# Reading a minibinder's interface with an SCP2 domain

The target is an SCP2 domain-containing protein from Pseudomonadota, possibly a single domain of it. Its site is a largely helical, hydrophobic patch, bordered by arginines, lysines and a loop carrying a tryptophan.

Target sequence: MNSSEVMTRLPDLVNQDTALVRRGRWLSNVFLVEAGTTQFLVHVDKGRLLNVEHGPFVMPSWSFAIRASESVWQRFWQPLPAPGDNDIFALRKTGEMSVEGNLQPFMANLIYIKQVLAMPRALMER

Starting sequence of the 75-residue minibinder: SKIKALLRFMRSRLPDLNPLDREHYKAFIEIVEFYTDEGYSDDEVIAKVIRLLKQISREKPSVDLDELLEFAESL

Predicted complex (target, then binder):
């Protein structure tokens, strides 16, 4: 599944997981995910994903952005990613992923955001 | 170093914390390591951690980070 197909499915994946929604209950935020040339705005309200907008955008706004190539996201979304491919900070350290902008809401809700972005692995299971 | 002491403190507390507080301590271990890897000085990392601890204490009243904040401020 490409990043656009994955991100279309993301709200249902997250919102059906009540424990994950509860983990993020303190976060209401809009953040950017970029996969190569494709951009997505993720709208979070108290841990629920209200929607994911697909680019291109006119005058968008977000608090922080997580950027990588399509192939990096495909490695991250493997059902059992290789060590180093499974973690945003590991991929940031190698220069393959960036985290930019207002990092306070990202860091304050680090475990929630990491789990939200890992939810697409469930789509890849067989 | 101050960062080594901070990491040792957080790790030593993990077994005794309730699950919600432990989750936050684990996140702070990752945050300290992230800022250290970015090249911030020990004092800069500690200042960033203190700012974030204060923010979370305001936003998440059920999370108890007071002991960690007191320790970080002592460094």
């Amino acid at each position: 599944m490409n990043s656009s197909e994955v991100m279309t499915r993301l709200p249902d994946l997250v919102n059906q997981d009540t424990a994950l929604v509860r983990r993020g209950r303190w976060l209401s935020n809009v953040f950017l995910v970029e996969a190569g040339t494709t951009q997505f705005l993720v709208h979070v309200d108290k841990g629920r994903l209200l929607n994911v907008e697909h680019g291109p955008f006119v005058m968008p706004s977000w608090s922080f952005a997580i950027r990588a190539s399509e192939s990096v996201w495909q490695r991250f979304w493997q059902p059992l990613p290789a060590p180093g491919d499974n973690d945003i900070f590991a991929l940031r350290k190698t220069g393959e992923m960036s985290v930019e902008g207002n990092l306070q809401p990202f860091m304050a809700n680090l475990i929630y955001i990491k789990q939200v972005l890992a939810m697409p692995r469930a789509l890849m299971e067989r | 170093s101050k960062i080594k002491a901070l990491l040792r403190f957080m790790r030593s507390r993990l077994p005794d914390l309730n699950p919600l507080d432990r989750e936050h301590y684990k996140a702070f271990i990752e945050i300290v390591e992230f800022y250290t890897d970015e090249g911030y000085s020990d004092d800069e990392v500690i200042a960033k951690v203190i700012r974030l601890l204060k923010q979370i204490s305001r936003e998440k009243p059920s999370v108890d980070l007071d002991e960690l904040l007191e320790f970080a401020e002592s460094l």

The binder faces the site mainly with its second and third helices. All structures and outcomes here come from computation, not from measurement at the bench.

## 1. Glu23 and Leu52

With tyrosine in place of Glu23 and lysine in place of Leu52 on the binder, predicted binding falls far below the starting design's. Glu23 originally pairs with target Arg23, and Leu52 rests on target Met107 and Ala108. The mutant cannot be placed reliably, so a lost salt bridge and a buried charge are only plausible explanations.

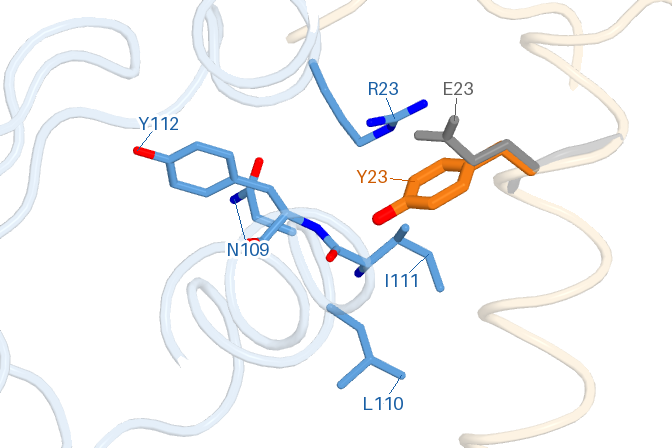
Tyrosine (orange) in place of Glu23 (gray), overlaid on the earlier pose, with target residues including Arg23 and Ile111 in blue. Here and below, any dashes link polar atoms that lie close in one sampled model; the text follows the consensus of the predictions, so the two can differ.

## 2. Phe34 and Glu38

In the mutant with methionine in place of Phe34 and asparagine in place of Glu38, the modelled hold is much weaker. Methionine still reaches target Phe89 and Met107, along with their neighbours, while asparagine reduces a salt bridge with target Arg92 to a hydrogen bond. Losing either the ring or the charge could be responsible.

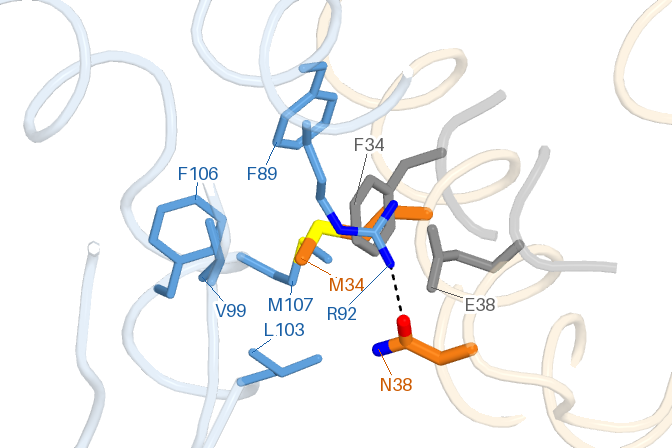
Methionine in place of Phe34 and asparagine in place of Glu38, with target Phe89, Arg92 and Met107.

## 3. Arg51 and Lys60

With tyrosine in place of both Arg51 and Lys60, the binder is expected to grip more tightly. Tyr51 lies against target Gln104, which arginine only grazes. Tyr60 keeps contact with target Trp26, adds Arg25, and hydrogen-bonds to the backbone of Arg23 instead of Ala108. Either ring may help by offering a broad packing surface, and both are carried forward.

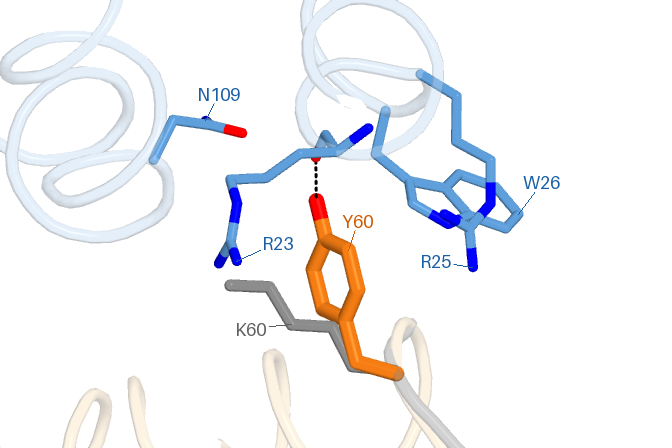
Tyrosine in place of Lys60 near target Arg23, Arg25 and Trp26, with the old binder overlaid on the new pose.

## 4. Asp37

With glutamine in place of Asp37, estimated affinity is lower than that of the best design so far. In that design, Asp37 forms a salt bridge with target Arg92, whereas glutamine only brushes Arg92 and Lys93. This basic edge probably prefers a negative charge.

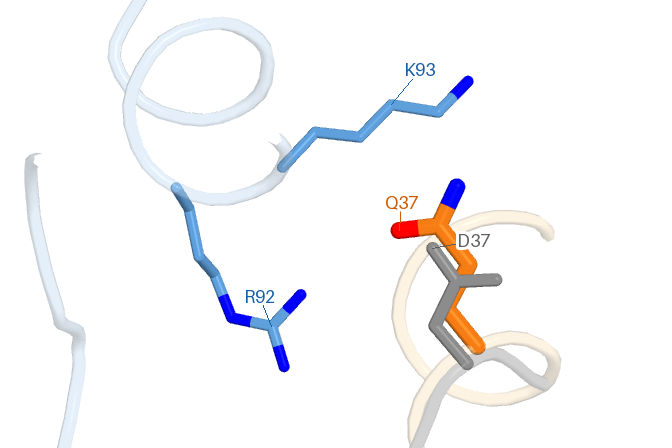
Glutamine in place of Asp37, with target Arg92 and Lys93.

## 5. Tyr60

Histidine in place of Tyr60 is a predicted improvement, and it is kept. The smaller ring gives up the hydrogen bond and only skims target Arg23, Arg25 and Trp26, so its own contacts do not explain the gain. Binder Ile56 settles back against target Ala108, which may indicate better seating of the third helix.

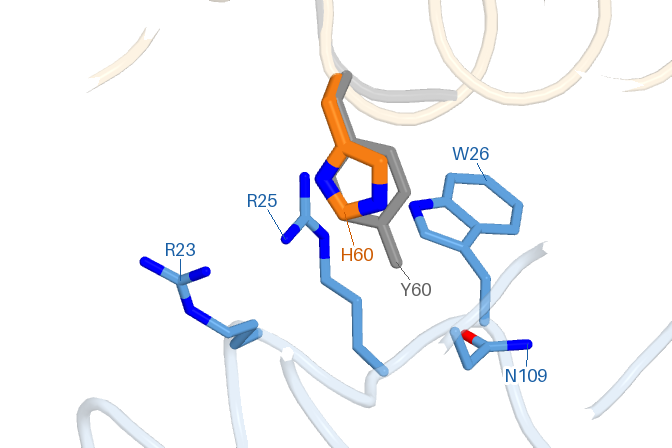
Histidine in place of Tyr60, with target Arg23, Arg25 and Trp26.

## 6. Ala27 and Glu59

With aspartate in place of Ala27 and phenylalanine in place of Glu59, computed binding suffers badly. Position 27 trades target Ile111 for Leu110 and a salt bridge with Lys114. Position 59 stays on target Trp26 but loses its backbone hydrogen bond to Arg25. That loss, or a carboxylate amid hydrophobic residues, may outweigh the new ion pair.

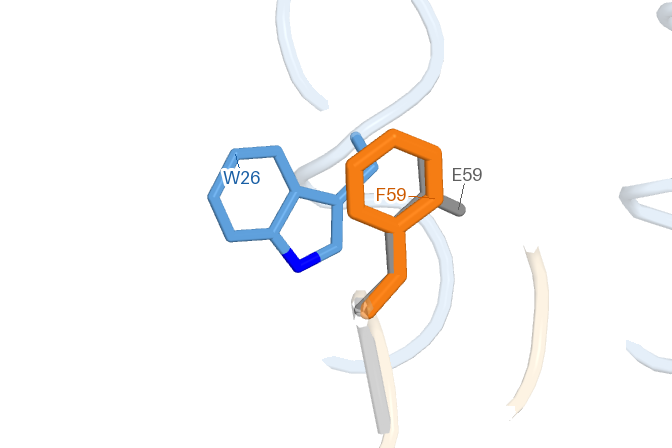
Phenylalanine in place of Glu59, with target Trp26.

## 7. His24

Tyrosine in place of His24 leaves predicted binding about level with the best design so far. Either ring leans on target Ile111, and the larger one apparently adds little. Histidine stays.

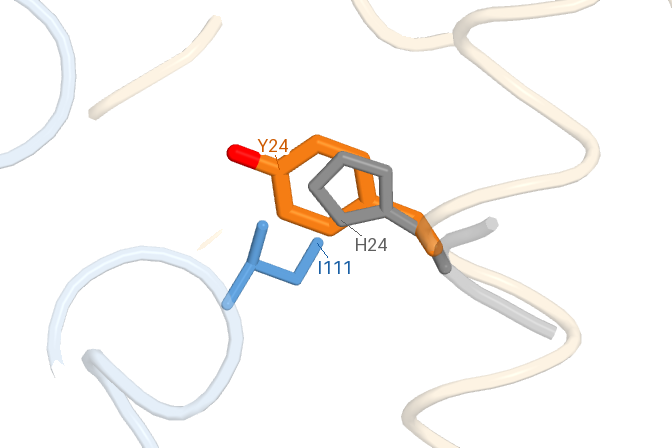
Tyrosine in place of His24, with target Ile111.

## 8. Glu23 and Ala27

In the mutant with aspartate in place of Glu23 and leucine in place of Ala27, the modelled hold is far weaker. The shorter acid loses glutamate's contacts with target Arg23 and Ile111. Leucine touches target Leu110 as well as Ile111, but binder Ile56 leaves target Ala108. Too little reach at 23 or too much bulk at 27 could explain this.

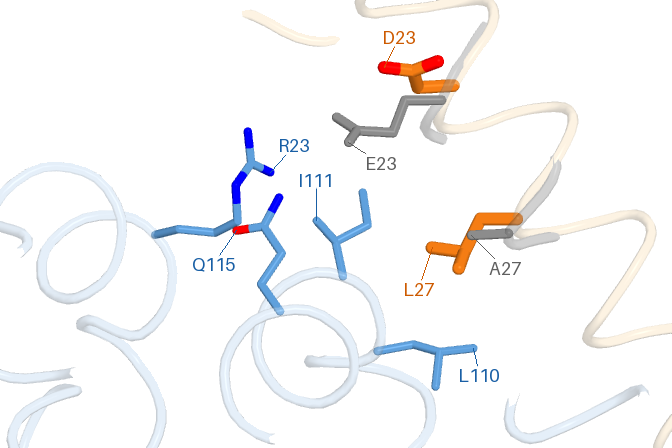
Aspartate in place of Glu23 and leucine in place of Ala27, with target Arg23, Leu110 and Ile111.

## 9. Phe34

Once aspartate is in place of Phe34, the binder is expected to grip far more loosely. The phenyl ring nestles among target Phe89, Arg92, Leu103 and Met107, and without it no dependable arrangement emerges. A short, charged side chain presumably leaves this mostly hydrophobic pocket unfilled and is costly to strip of water.

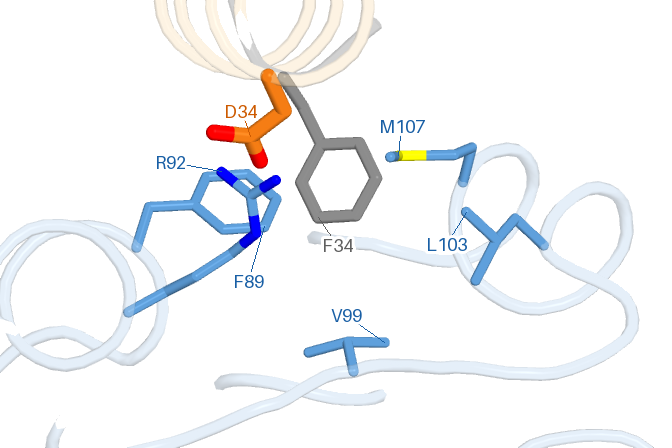
Aspartate in place of Phe34, overlaid on the earlier pose, with target Phe89, Arg92, Leu103 and Met107.

## 10. Phe34

With isoleucine in place of Phe34, estimated affinity is much lower than that of the best design so far. Isoleucine retains target Arg92 and Leu103 but loses Phe89 and Met107. The binder shifts, its Glu23 pairing with target Lys114 instead of Arg23. Hydrophobicity alone seems insufficient here.

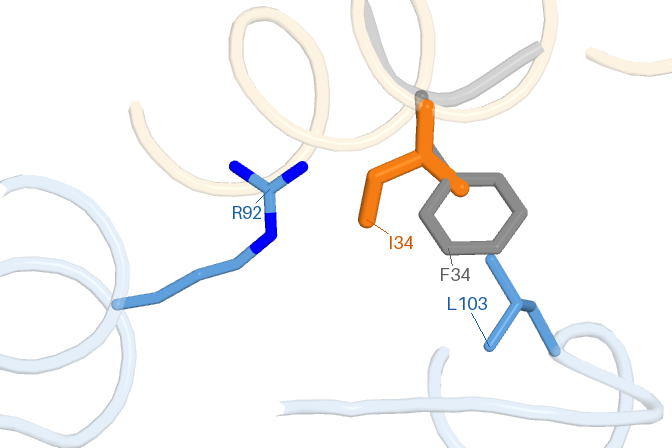
Isoleucine in place of Phe34 near target Arg92 and Leu103, with the old binder overlaid on the new pose.

## 11. Ser62

Glutamate in place of Ser62 brings a predicted gain. Serine, in a binder loop, has no lasting partner, whereas glutamate forms a salt bridge with target Arg25. Its length and charge probably let it use this basic rim. Glu62 joins Tyr51 and His60 in the best design so far.

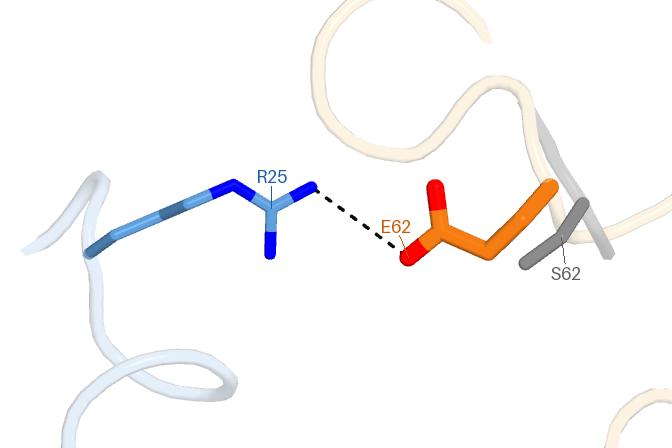
Glutamate in place of Ser62, with target Arg25.

## 12. Glu38

With aspartate in place of Glu38, computed binding is essentially unaffected. Both acids pair with target Arg92, suggesting some latitude in length when the charge is preserved. Glutamate is retained.

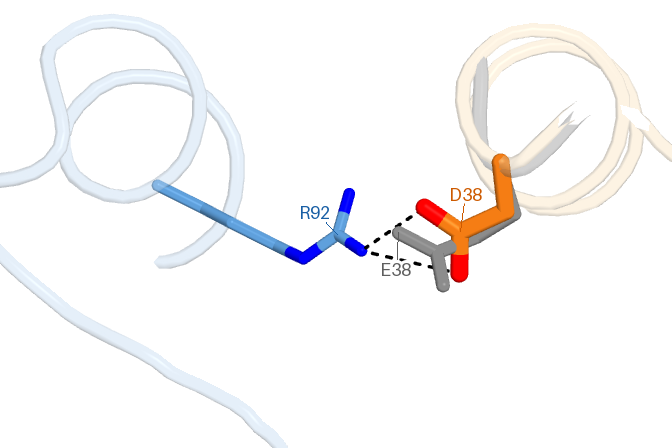
Aspartate in place of Glu38, with target Arg92.

## 13. Phe34 and Ile56

Aspartate in place of Phe34 and lysine in place of Ile56 send predicted binding sharply down. Charges replace both the ring in the target's pocket and the hydrophobic contact with target Ala108, and the binder's placement becomes uncertain. Asp34 alone is already very damaging, so we learn little about Lys56.

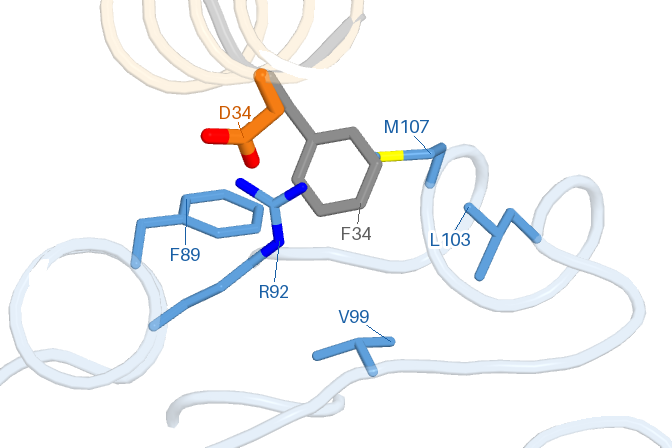
Aspartate in place of Phe34, superposed on the earlier pose, with target Phe89, Leu103 and Met107.

## 14. Ala27

In the mutant with serine in place of Ala27, the modelled hold is about the same. Serine sits against target Ile111 as alanine does, probably because it is nearly as small. The mutation is not carried forward.

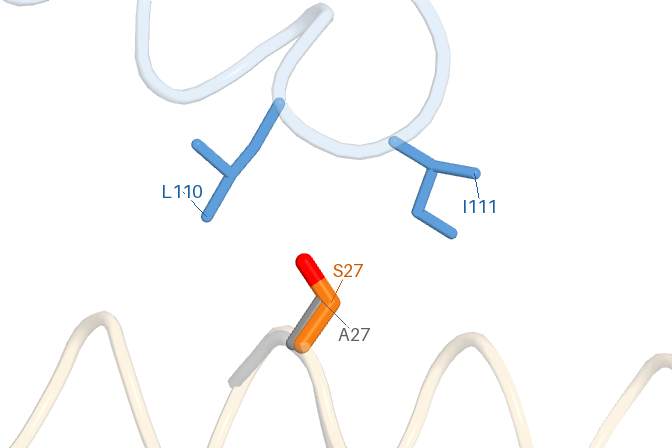
Serine in place of Ala27, with target Leu110 and Ile111.

## 15. Glu30 and Gln55

With isoleucine in place of Glu30 and leucine in place of Gln55, the expected grip is looser. Isoleucine keeps target Phe89, adds Leu110 and removes a like charge near Asp87, but forfeits the salt bridge with Lys114. Leucine loses the hydrogen bond to target Gln104 and scarcely reaches Ala108. The polar contacts together seem worth more than the added packing.

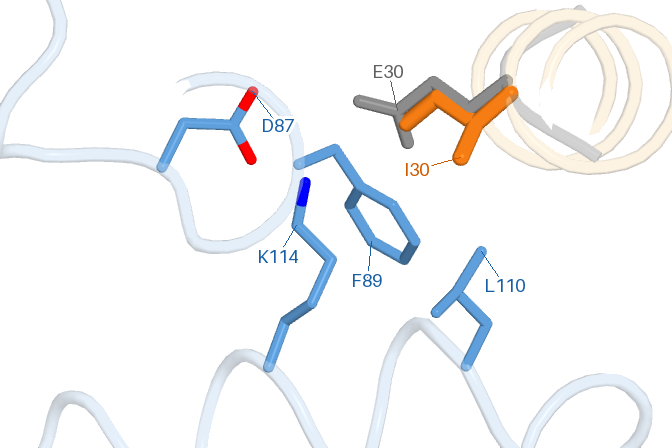
Isoleucine in place of Glu30, with target Asp87, Phe89, Leu110 and Lys114.

## 16. His60

With phenylalanine in place of His60, estimated affinity is close to that of the best design so far. Phenylalanine lies more fully against target Arg25 and Trp26, yet closer contact with this loop apparently buys nothing. Histidine remains.

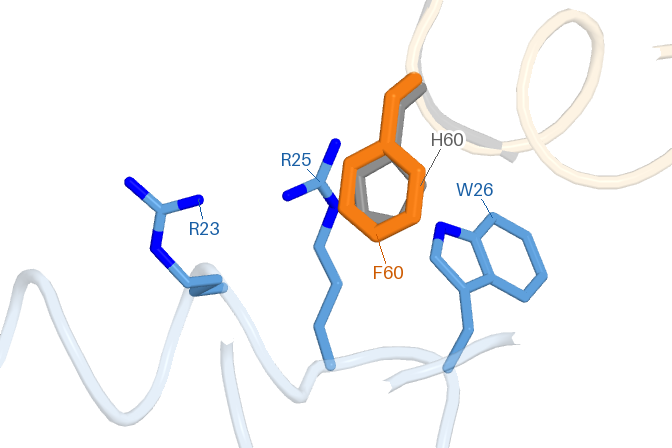
Phenylalanine in place of His60, with target Arg23, Arg25 and Trp26.

## 17. Phe34

Leucine in place of Phe34 is a large predicted impairment. Like isoleucine, it holds target Arg92 and Leu103 but lets go of Phe89 and Met107, and the binder moves. Changing the branching does not help, which suggests that the pocket needs the ring's size and flat face.

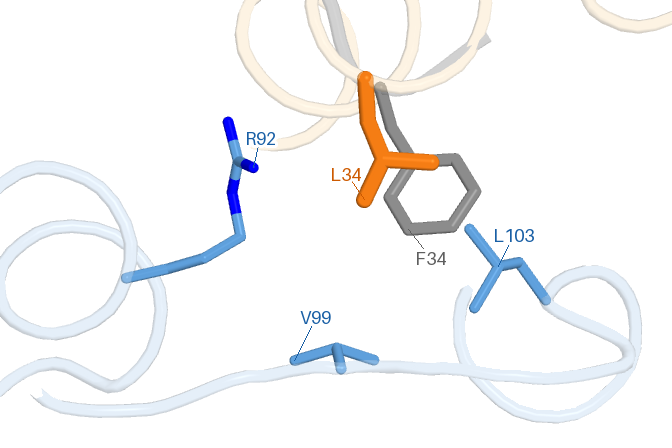
Leucine in place of Phe34 near target Arg92, Val99 and Leu103, with the old binder overlaid on the new pose.

## 18. Phe34 and Leu52

With glutamate in place of Phe34 and threonine in place of Leu52, computed binding suffers heavily. Glu34 forms a salt bridge with target Arg92 but abandons the pocket's hydrophobic residues, while Thr52 keeps target Met107 and loses Ala108. The binder shifts, and the ion pair apparently cannot repay the lost packing.

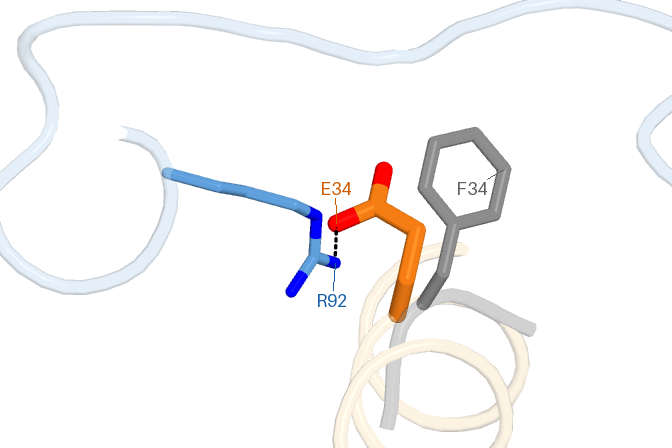
Glutamate in place of Phe34 near target Arg92, with the old binder overlaid on the new pose.

## What this target wants

The best design overall is mutant 11, with tyrosine in place of Arg51, histidine in place of Lys60 and glutamate in place of Ser62. Its predicted binding is far better than the starting design's, and its interface is modelled with confidence.

Final sequence: SKIKALLRFMRSRLPDLNPLDREHYKAFIEIVEFYTDEGYSDDEVIAKVIYLLKQISREHPEVDLDELLEFAESL

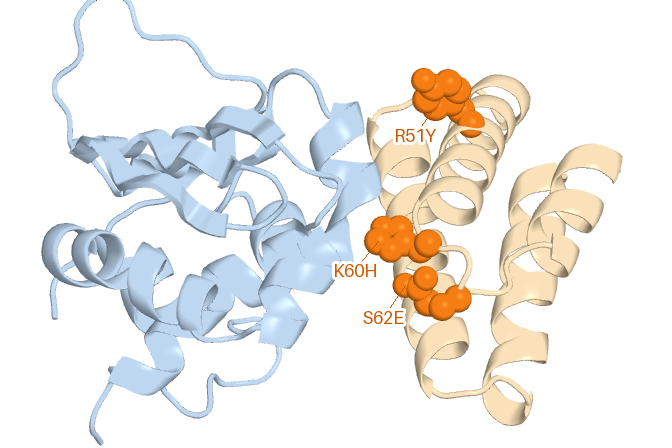
The whole final complex, with the target pale blue, the binder pale orange and the side chains that differ from the start as orange spheres.

Above all, the predictions favor phenylalanine at binder position 34, against target Phe89, Arg92, Leu103 and Met107. Around it, binder Ile31, Tyr35, Leu52 and Ile56 cover the hydrophobic surface near target Met107 and Ala108, though none is tested alone. Position 27 appears to suit a small residue against target Ile111.

At the basic rim, they favor acids: binder Glu23, Glu30, Glu38 and Glu62 pair with target Arg23, Lys114, Arg92 and Arg25, respectively. Single mutations support Glu62 and Asp37 most directly, and either acid serves at 38. Histidine or phenylalanine suits position 60, and histidine or tyrosine suits 24. Binder Tyr51 and Gln55 meet target Gln104, but their separate contributions are unresolved.

The changes to avoid, on these predictions, are aliphatic or acidic replacements for Phe34 and removal of the rim's salt bridges. Paired mutations also caution, less firmly, against shortening Glu23, adding bulk or charge at 27, and making position 52 polar.